# Fitting an antibody Fv to an acidic site on a Phenylobacterium cupin

The site on this cupin domain-containing protein from Phenylobacterium poses a mixed chemical problem. Its strands present aromatic and aliphatic side chains, while the neighbouring loops are crowded with carboxylates. A binder has to cover the greasy surface without stripping water from charges it cannot satisfy. The structures and outcomes described here are unverified predictions from a model, not measurements.

Target sequence: MAHLAVKNVSTLNLASLAQELSGAWGRSVLGDVGGVKLKLFRTDGQGLDPEVHEDWAEALLMVEGDLTLVLDGEDVRLSAGDLQLIPAGCVHAIRPGAKAAFLLFDPEP

Starting Fv: VH: EVQLEESGPELVKPGASVKISCKASGYSITDGTINWLRQKPGQGLEWIGWVHRQHSFSNEKFKDKATLTADTSSSIVYMHLSSLTSDDNAVYFCTRTNRNSNLAYWGEGTLLTVSS VL: DILMTQTPLSLPVSLGDQASISCRSSQSEEDGFRPIYAEWYLQKPGQSPTLLIYKNSKPNSGVPDRFSGSGSGTDFTLKISRVEAEDLGVYYCFQDYNMRLTFGAGTKLEVK

The predicted pose of the binder on its target:
């Protein structure tokens, strides 16, 4: 791992890559920076049921479209360009009906 | 060590309601998620739902049967079962995840018997 | 909904035999928000289930070396290299997918 050279590093266009993903929670792991995974997701109407992570925070960067994040029971409307921190221990969900793509930052593969 | 203490066995009549409790205690108490499961006689395990502090989420199958709540100040979670019939005869387990998100801590189970 | 299909449902053995239990998840990896991992639980008669294996192959603390898990994707296997009397009971494969819990139907390990 420490030997792995940065080879064929390409500039990634997140919106273009998102169009290649399935709308049924298509995902692409784009990289790992110091243990933080960069994961691109796309949804065409599917929501995400409530979940919680006691041991880590995560960040969600909106790439395209709009979605409603339910954060500790409160709706937060997110649009392209918005960055939302989700603290450890915070129950969160995504309401169904959004057509959106986002980049997720967390330690989980 | 986390320990889960469930309320004792329940014998109730059809149509009644019951409230089953699960109290968490132990050496390293942290906020965590308590899941409720049931096991009918001779059958496998069915997931009912979870509670995390004041939030809950239920299996759609149980949305009209079970209501899950918590008293965070006392570290007790509750499951309220309504409109009971003999189809609800089961042992009801609470279980809590460890740091690896595995179901590592289990109550002993609460036997519910619905009889005329 | 996710289905965990467990085979066989009954596994009669002689003590000292090797035992093998298979589990298949209906969850597609291609359209999934998360990777698929299996866990294995043992429920002895009259007891609560206890964790044996998590993340497909990692033994829980105190689990004897004769238990091993393997598999990836949607197919998972639990093996017991030399069955002992204390190993008898019902084995469940299990998946936690986005905090939705799904158990297989169980495999009863019993003496012939």
């Amino acid at each position: 791992m420490a030997h792995l050279a940065v080879k064929n590093v390409s500039t990634l266009n997140l919106a273009s890559l998102a169009q290649e993903l399935s709308g049924a929670w298509g995902r692409s792991v784009l990289g790992d920076v110091g243990g933080v995974k960069l994961k691109l997701f796309r949804t065409d109407g599917q929501g995400l049921d409530p979940e919680v992570h006691e041991d880590w925070a995560e960040a969600l960067l909106m790439v395209e479209g709009d979605l409603t994040l339910v954060l500790d029971g409160e709706d937060v409307r997110l649009s392209a360009g918005d960055l939302q921190l989700i603290p450890a221990g915070c129950v969160h969900a995504i309401r169904p009906g959004a057509k959106a793509a986002f980049l997720l930052f967390d330690p989980e593969p | 060590e986390v320990q889960l203490e469930e309320s004792g066995p329940e014998l109730v009549k059809p149509g009644a309601s019951v409230k089953i409790s699960c109290k968490a205690s132990g050496y390293s108490i942290t906020d965590g998620t308590i899941n409720w499961l049931r096991q009918k006689p001779g059958q496998g395990l069915e997931w009912i739902g979870w509670v995390h502090r004041q939030h809950s989420f239920s299996n759609e199958k149980f949305k009209d049967k079970a209501t899950l709540t918590a008293d965070t100040s006392s570290s007790i979670v509750y499951m309220h079962l309504s409109s009971l019939t003999s189809d609800d005869n089961a042992v009801y387990f609470c279980t809590r995840t460890n740091r690896n998100s595995n179901l590592a801590y289990w109550g002993e189970g609460t036997l519910l018997t619905v009889s005329s | 909904d996710i289905l965990m299909t467990q085979t066989p449902l009954s596994l009669p053995v002689s003590l000292g035999d090797q035992a093998s239990i298979s589990c298949r998840s209906s969850q597609s990896e291609e359209d999934g928000f998360r990777p698929i991992y299996a866990e294995w639980y043992l429920q002895k008669p009259g007891q609560s289930p206890t964790l044996l294996i998590y993340k497909n192959s990692k033994p829980n603390s105190g689990v004897p070396d004769r238990f091993s898990g393997s598999g990836s994707g949607t197919d998972f296997t639990l093996k017991i290299s030399r069955v002992e009397a204390e190993d008898l009971g019902v084995y469940y494969c299990f998946q936690d997918y986005n905090m939705r819990l799904t158990f297989g139907a169980g495999t009863k390990l019993e003496v012939k």

Numbering is sequential along each chain. Binder residues are marked VH or VL, and unmarked residues belong to the target. In each round, a script made changes to the parent, the best design so far.

At the start, VL Phe33 lay against Trp25, Phe41 and Leu48, and VL Arg34 paired with Glu51 and Glu108. CDR-H2 and CDR-L3 shared the stretch from Leu48 to Glu54.

## Round 1: VH F57Y + VL D31S + VL G32S + VL R34K

The complex bearing these changes was likely looser than the parent's. VH Tyr57 added a hydrogen bond to Asp49, both VL serines only grazed the Trp25 region, and VL Lys34 kept the salt bridges to Glu51 and Glu108. Lysine offers fewer hydrogen-bond donors than arginine, but the contacts did not explain the decline.

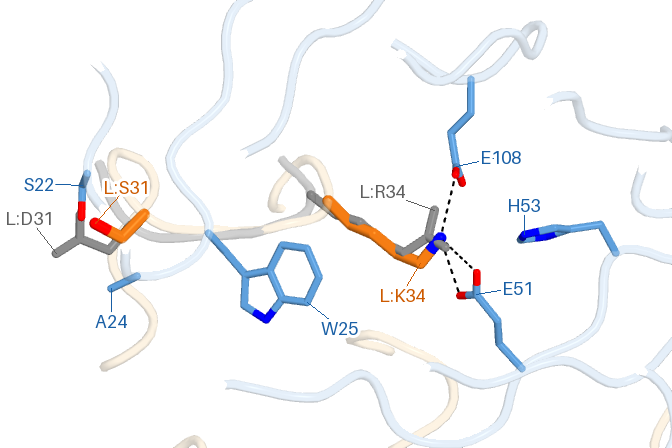
VL R34K and VL D31S near Trp25, Glu51 and Glu108, with old side chains gray, new ones orange and target residues blue. The close-ups each come from a single predicted structure, whose polar contacts are dashed; some don't hold up in repeat predictions, and the text doesn't count them.

## Round 2: VH G32A + VH N100Y + VH S101G + VL A38V

This set pushed predicted binding sharply downward, leaving no reliable pose. Of the original residues, only VH Gly32 had even brushed the target, at Glu54. The damage may therefore have come through altered loop shape.

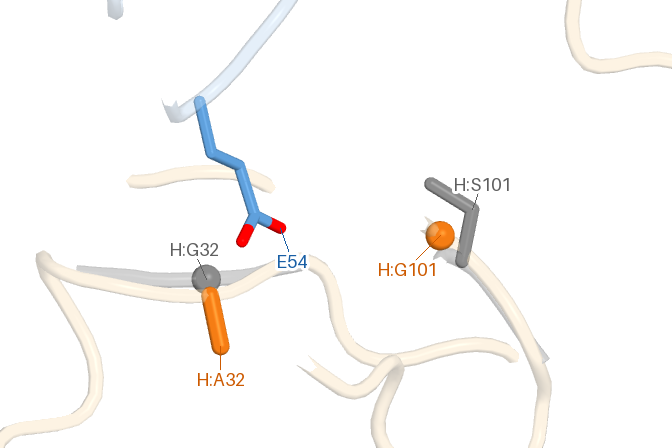
VH G32A and VH S101G, shown with Glu54.

## Round 3: VH G32Q + VH H52N + VL G32S + VL P35R

These changes likely made a much looser binder, which the model could not place with confidence. VH His52 in CDR-H2 had packed on Val52 and Val91 while hydrogen-bonding to Glu54. Asparagine lacks that ring, though replacing two glycines and a proline could also have disturbed the loops.

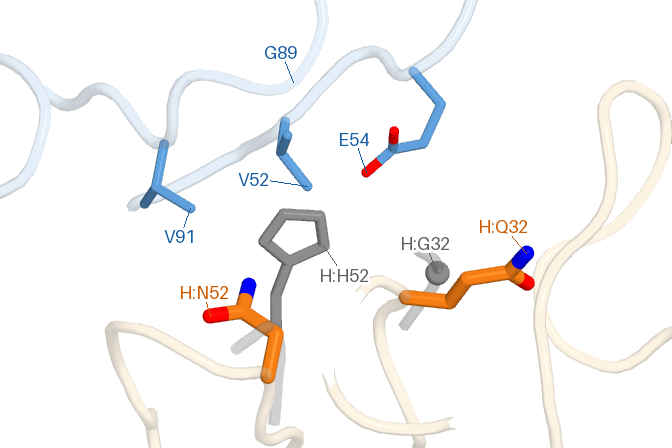
VH H52N and VH G32Q laid onto the parent's pose, near Val52, Glu54 and Val91.

## Round 4: VH W50M + VH F57Y + VL D31V + VL F33V

Predicted affinity for this variant fell steeply. VH Met50 lost the tryptophan's contact with Pro50, and VL Val31 made no lasting contact. VL Val33 still reached Trp25, Phe41 and Leu48, with less surface to bury. The pose shifted, VH Tyr57 traded Asp49 for Val91, and new salt bridges to Asp72 and Glu108 evidently did not compensate.

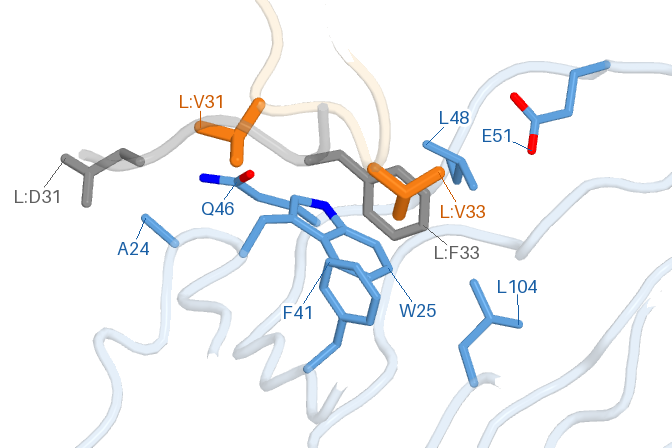
VL F33V and VL D31V among Trp25, Phe41, Leu48 and Leu104.

## Round 5: VH D31E + VH H52Y + VH F57I + VH R99E

The predicted effect was to reduce binding greatly, and no dependable pose emerged. VH Tyr52 put a larger ring where histidine had met Glu54, and VH Ile57 removed the flat face lying on Asp49 and Pro50. VH Glu99 also reversed a charge near Asp55, plausibly adding repulsion.

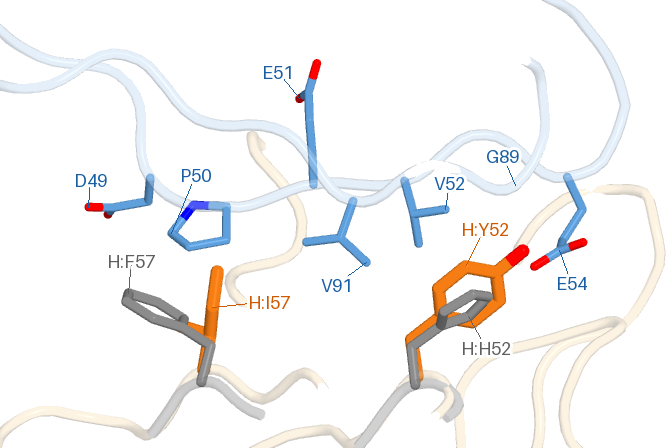
VH H52Y and VH F57I laid onto the parent's pose, beside Asp49, Pro50, Val52 and Glu54.

## Round 6: VH D31K + VH N102S + VL D31R + VL P35D

With these changes the binder was predicted to bind better, and it became the parent. VH Lys31 packed on Glu54, which the aspartate had only skimmed, and VL Arg31 came near Asp49. Both reversals suited the acidic surroundings. VL Asp35, replacing a marginal proline, formed a salt bridge with Arg27 and a backbone hydrogen bond with Pro109. VH Ser102 stayed off the target.

Elsewhere in CDR-L1, VL Gly32 and VL Phe33 gained backbone hydrogen bonds to Trp25 and Lys39, and the phenyl ring reached Ile94. VL Arg34 lost its Glu108 salt bridge but now paired with Glu51, Glu58 and Asp106. The loop appeared better seated, though no single change could be credited.

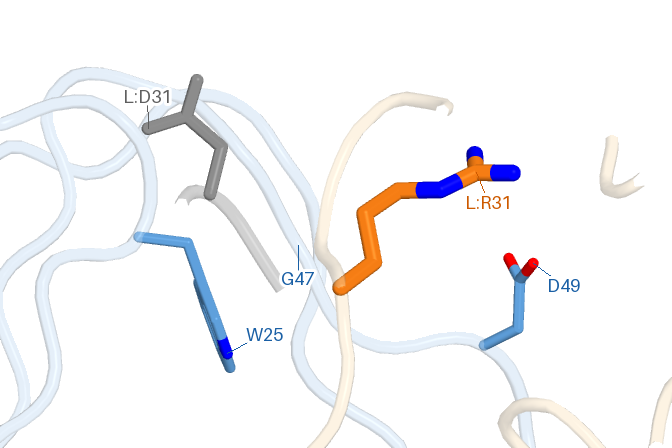
VL D31R near Trp25, Gly47 and Asp49, with the old binder laid onto the new pose.

## Round 7: VH Y27L + VL M99N

The complex with VH Y27L + VL M99N was likely looser than the parent's. VH position 27 stayed clear of the target. In CDR-L3, VL Asn99 kept Glu51 but lost Val52, which the longer, nonpolar methionine had covered. VL Asp35 picked up Lys37 and Lys39, while VL Arg34 lost its bridge to Asp106.

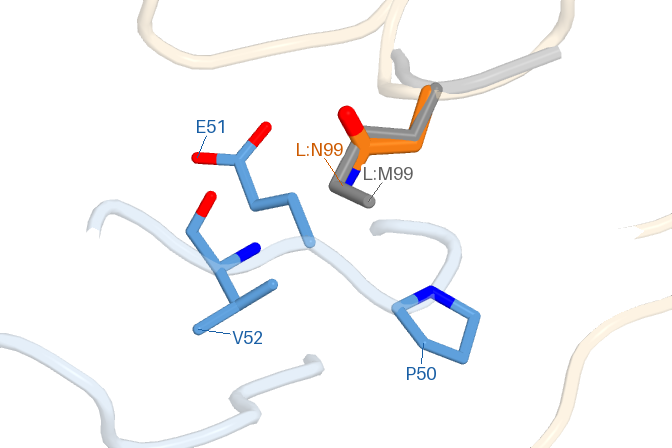
VL M99N beside Pro50, Glu51 and Val52.

## Round 8: VL F33D + VL N98D

VL F33D + VL N98D drove predicted binding far down, with no trustworthy pose. VL Phe33 had occupied a pocket lined by Trp25, Phe41, Leu48, Ile94, Phe102 and Leu104, a costly place to bury a carboxylate. VL Asn98 had hydrogen-bonded to Glu51 and the Asp49 backbone, and an aspartate side chain could not serve as a donor.

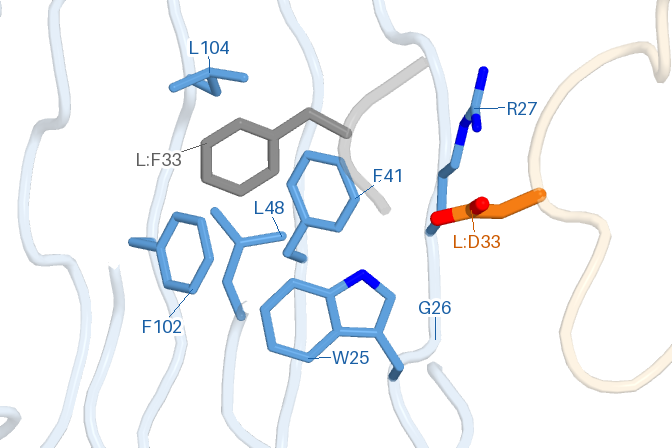
VL F33D laid onto the parent's pose, among Trp25, Phe41, Leu48, Phe102 and Leu104.

## Round 9: VH T30K + VL M99W

VH T30K + VL M99W likely gave a far looser binder. VH Lys30 lost the threonine's slight contact with Glu54, while VL Trp99 still packed on Glu51 and Val52. The indole may have displaced its neighbours, since VL Asn98 lost its bond to Glu51, but the contacts hardly accounted for so large a drop.

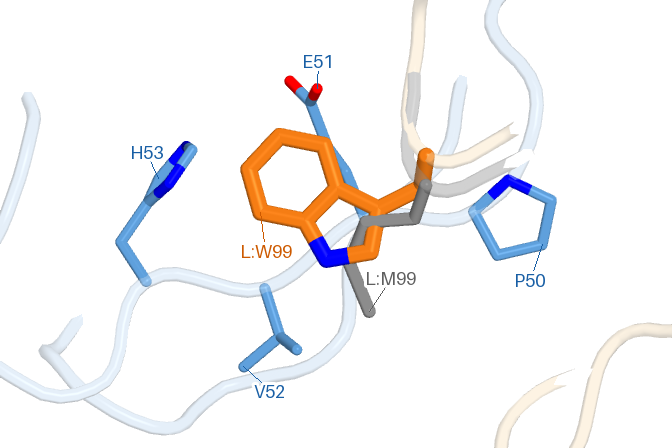
VL M99W alongside Glu51, Val52 and His53.

## Round 10: VL R31G + VL F33W + VL R34G + VL R100E

Computed affinity fell heavily, and the pose became uncertain. The changes removed arginines facing acidic surface, including VL Arg34 with its carboxylate partners, and turned the VL Arg100 bridge to Asp49 into a likely repulsion. With so much lost, the pocket's tolerance for VL Trp33 could not be judged.

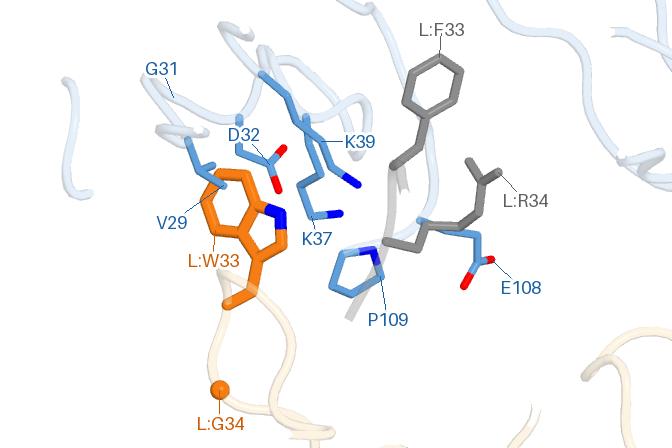
VL F33W and VL R34G laid onto the parent's pose, with Lys37, Lys39, Glu108 and Pro109.

## Round 11: VH H52K + VH R99I

VH H52K + VH R99I was predicted to reduce binding. Locally it looked attractive: VH Lys52 kept the valine contacts and added a salt bridge to Glu54, and VH Ile99 packed on Asp55. However, VL Gly32 lost its bond to Trp25 and VL Arg34 its bridge to Asp106. The VH gains may have come at the expense of CDR-L1.

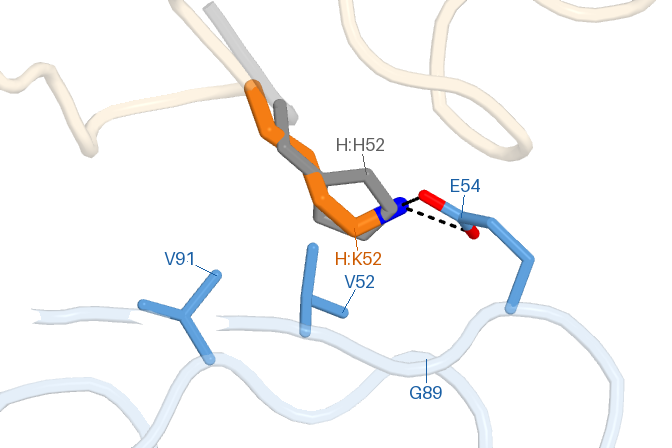
VH H52K near Val52, Glu54, Gly89 and Val91.

## Round 12: VH W50S + VL G32T

With VH W50S + VL G32T, the binder was expected to bind much worse. Serine, like methionine earlier, lost the contact with Pro50, suggesting that the broad indole mattered. VL Thr32 lost the glycine's backbone bond to Trp25, and VL Phe33 let go of Lys39 and Ile94, perhaps because a branched residue reshaped the loop.

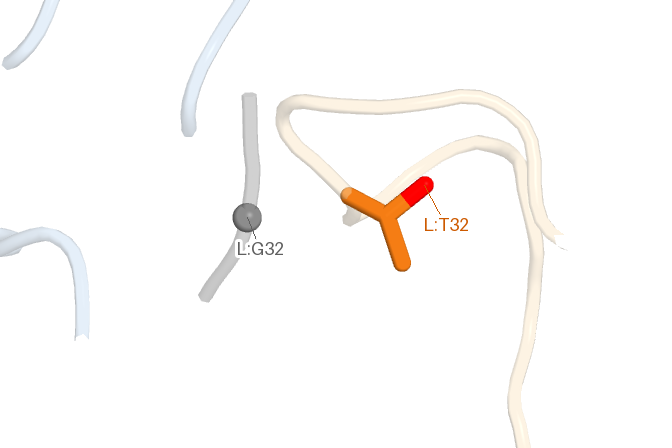
VL G32T with the old binder laid onto the new pose and no target residue close enough to draw.

## Round 13: VH Y27G + VH T33Y + VL E29L + VL N98M

This complex was likely far looser than the parent's, and its pose could not be settled. VL Met98 removed the amide that had served Asp49 and Glu51. The other positions had made little or no contact, although VH Tyr33 might have crowded Val52.

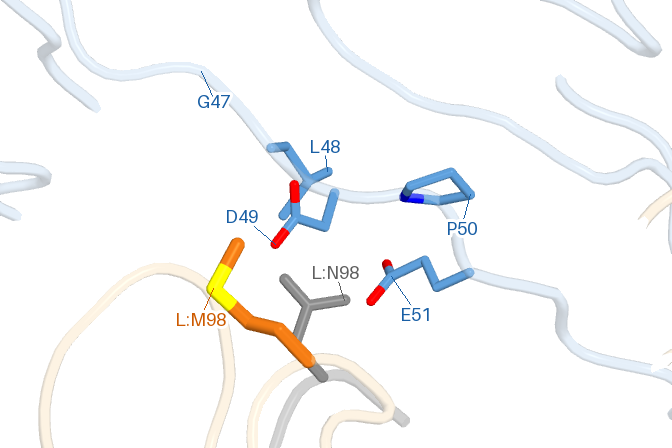
VL N98M with Leu48, Asp49, Pro50 and Glu51.

## Round 14: VH R53S + VL N98Q

VH R53S + VL N98Q pushed predicted binding downward. VH Ser53 gave up a glancing contact with Gly89. VL Gln98 retained an amide yet lost the hydrogen bonds to Asp49 and Glu51, suggesting that asparagine's length suited the spot. CDR-L1 also lost contacts with Trp25, Ile94 and Asp106.

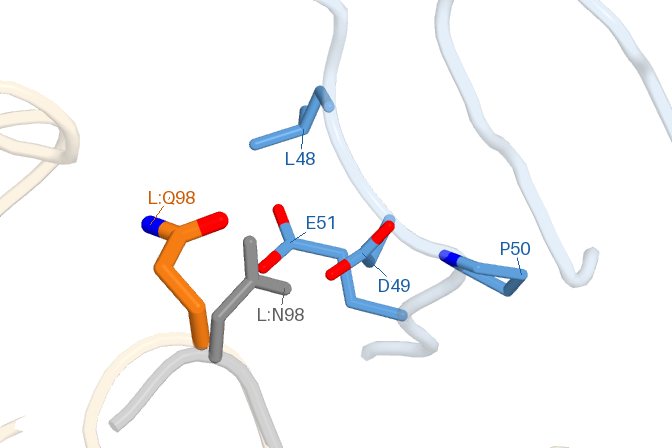
VL N98Q beside Leu48, Asp49 and Glu51.

## Round 15: VH S101R + VL I36P

VH S101R + VL I36P likely made a tighter binder, and it became the parent. In CDR-H3, VH Arg101 reached Trp56, where serine had made no lasting contact. A guanidinium group sits well against an indole, and its charge suited this acidic loop. VL Pro36 stayed off the target but may have stiffened CDR-L1, so either change could have contributed. The gain came despite VH His52 leaving Val91 and VL Asn98 losing its Glu51 bond.

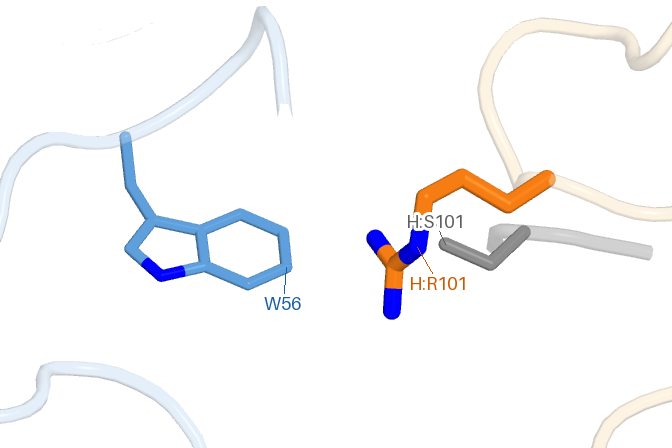
VH S101R next to Trp56.

## Round 16: VH T33K + VH H52D + VL F33I + VL Y37R

Predicted affinity fell a long way, leaving no convincing pose. VH Asp52 put a carboxylate where histidine had bonded to Glu54, and VL Ile33 took the aromatic ring out of the pocket. The new basic residues replaced side chains that had only brushed Val52 and Pro109, and did not rescue the complex.

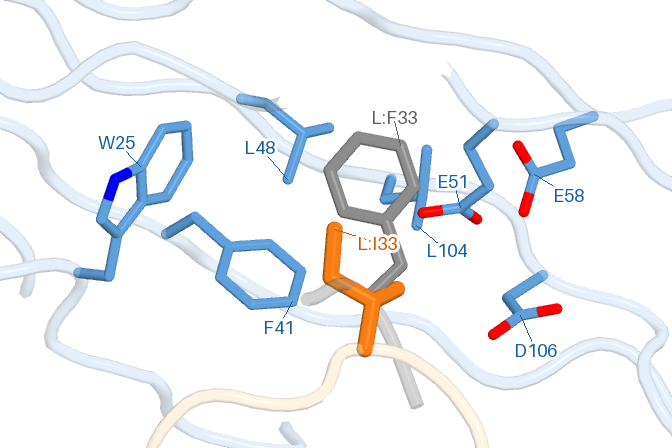
VL F33I among Trp25, Phe41, Leu48 and Leu104.

## Round 17: VH R101G + VL R31Y + VL D96N + VL M99N

The modelled effect was a large reduction in binding. VH Gly101 abandoned Trp56, as did VL Arg34. VL Tyr31 kept Trp25 and Gln46 and bonded to the Gly47 backbone, while VL Asn96 made no lasting contact. VL Asn99 bonded to Asp49 and Glu51 but again lost Val52. The added hydrogen bonds apparently could not replace the lost packing.

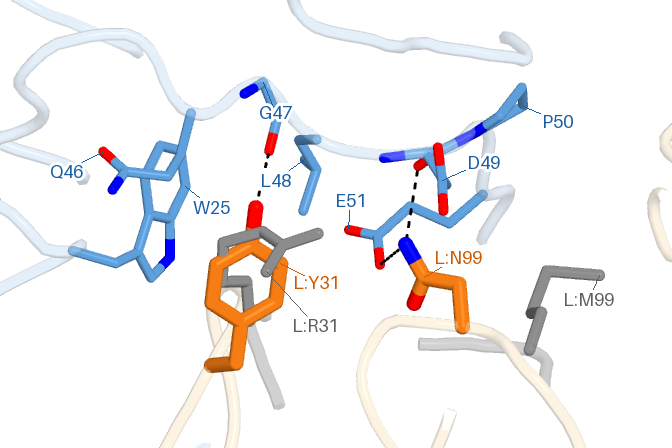
VL R31Y and VL M99N near Trp25, Gly47, Asp49 and Glu51.

## Round 18: VH K31S + VH H55F + VL R31Y + VL M99S

This binder was predicted to bind worse than the parent. VH Ser31 barely reached Glu54, and VH Phe55 kept histidine's packing but could not hydrogen-bond to Asp72. VL Tyr31 again found Gly47, while VL Ser99 traded packing on Glu51 and Val52 for bonds to the Asp49 and Pro50 backbone. Two positive charges were also lost from an interface facing many acids.

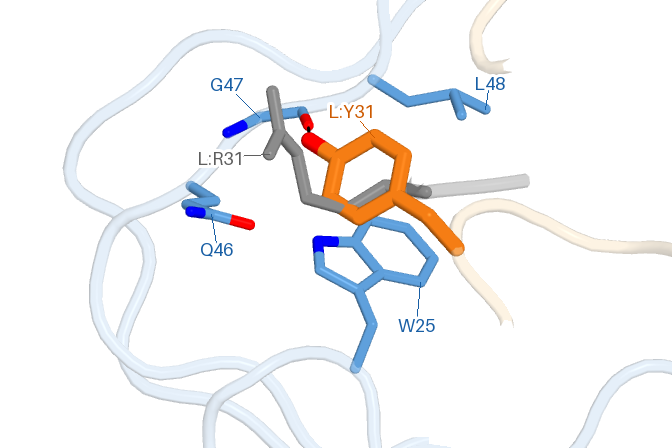
VL R31Y with Trp25, Gln46, Gly47 and Leu48.

## The resulting design

The best design came from round 15 and carried VH D31K + VH S101R + VH N102S + VL D31R + VL P35D + VL I36P. It was predicted to bind far better than the starting Fv, with a confidently modelled interface.

Final Fv: VH: EVQLEESGPELVKPGASVKISCKASGYSITKGTINWLRQKPGQGLEWIGWVHRQHSFSNEKFKDKATLTADTSSSIVYMHLSSLTSDDNAVYFCTRTNRNRSLAYWGEGTLLTVSS VL: DILMTQTPLSLPVSLGDQASISCRSSQSEERGFRDPYAEWYLQKPGQSPTLLIYKNSKPNSGVPDRFSGSGSGTDFTLKISRVEAEDLGVYYCFQDYNMRLTFGAGTKLEVK

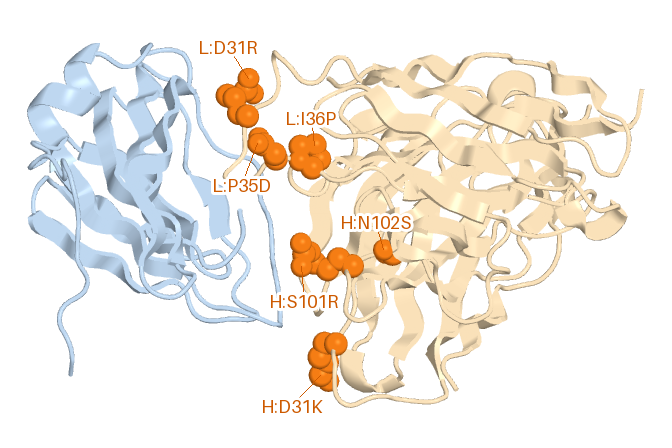
The final complex, with the target pale blue, the binder pale orange and side chains that differ from the start as orange spheres.

## What this target wants

Changes always came in groups, so the preference at any one position remains an inference. The predictions favored a CDR-L1 anchor, with VL Phe33 in the hydrophobic pocket, VL Arg34 paired with Glu51, Glu58 and Asp106, and a flexible VL Gly32 bonding to Trp25.

Along the target's loops, they favored aromatic VH Trp50 and VH Phe57 on Pro50, and hydrogen-bonding rings, VH His52 and VH His55, at Glu54 and Asp72. CDR-L3 did best with a short amide at VL 98, flexible nonpolar methionine at VL 99 and VL Arg100 facing Asp49.

Around the rim, they favored basic side chains at VH 31, VH 53, VH 101 and VL 31, with an acid at VL 35 to meet Arg27. They disfavored carboxylates in the pocket or facing the acidic loops, smaller replacements for the aromatic anchors, and new polar contacts gained at the cost of packing or the seating of CDR-L1.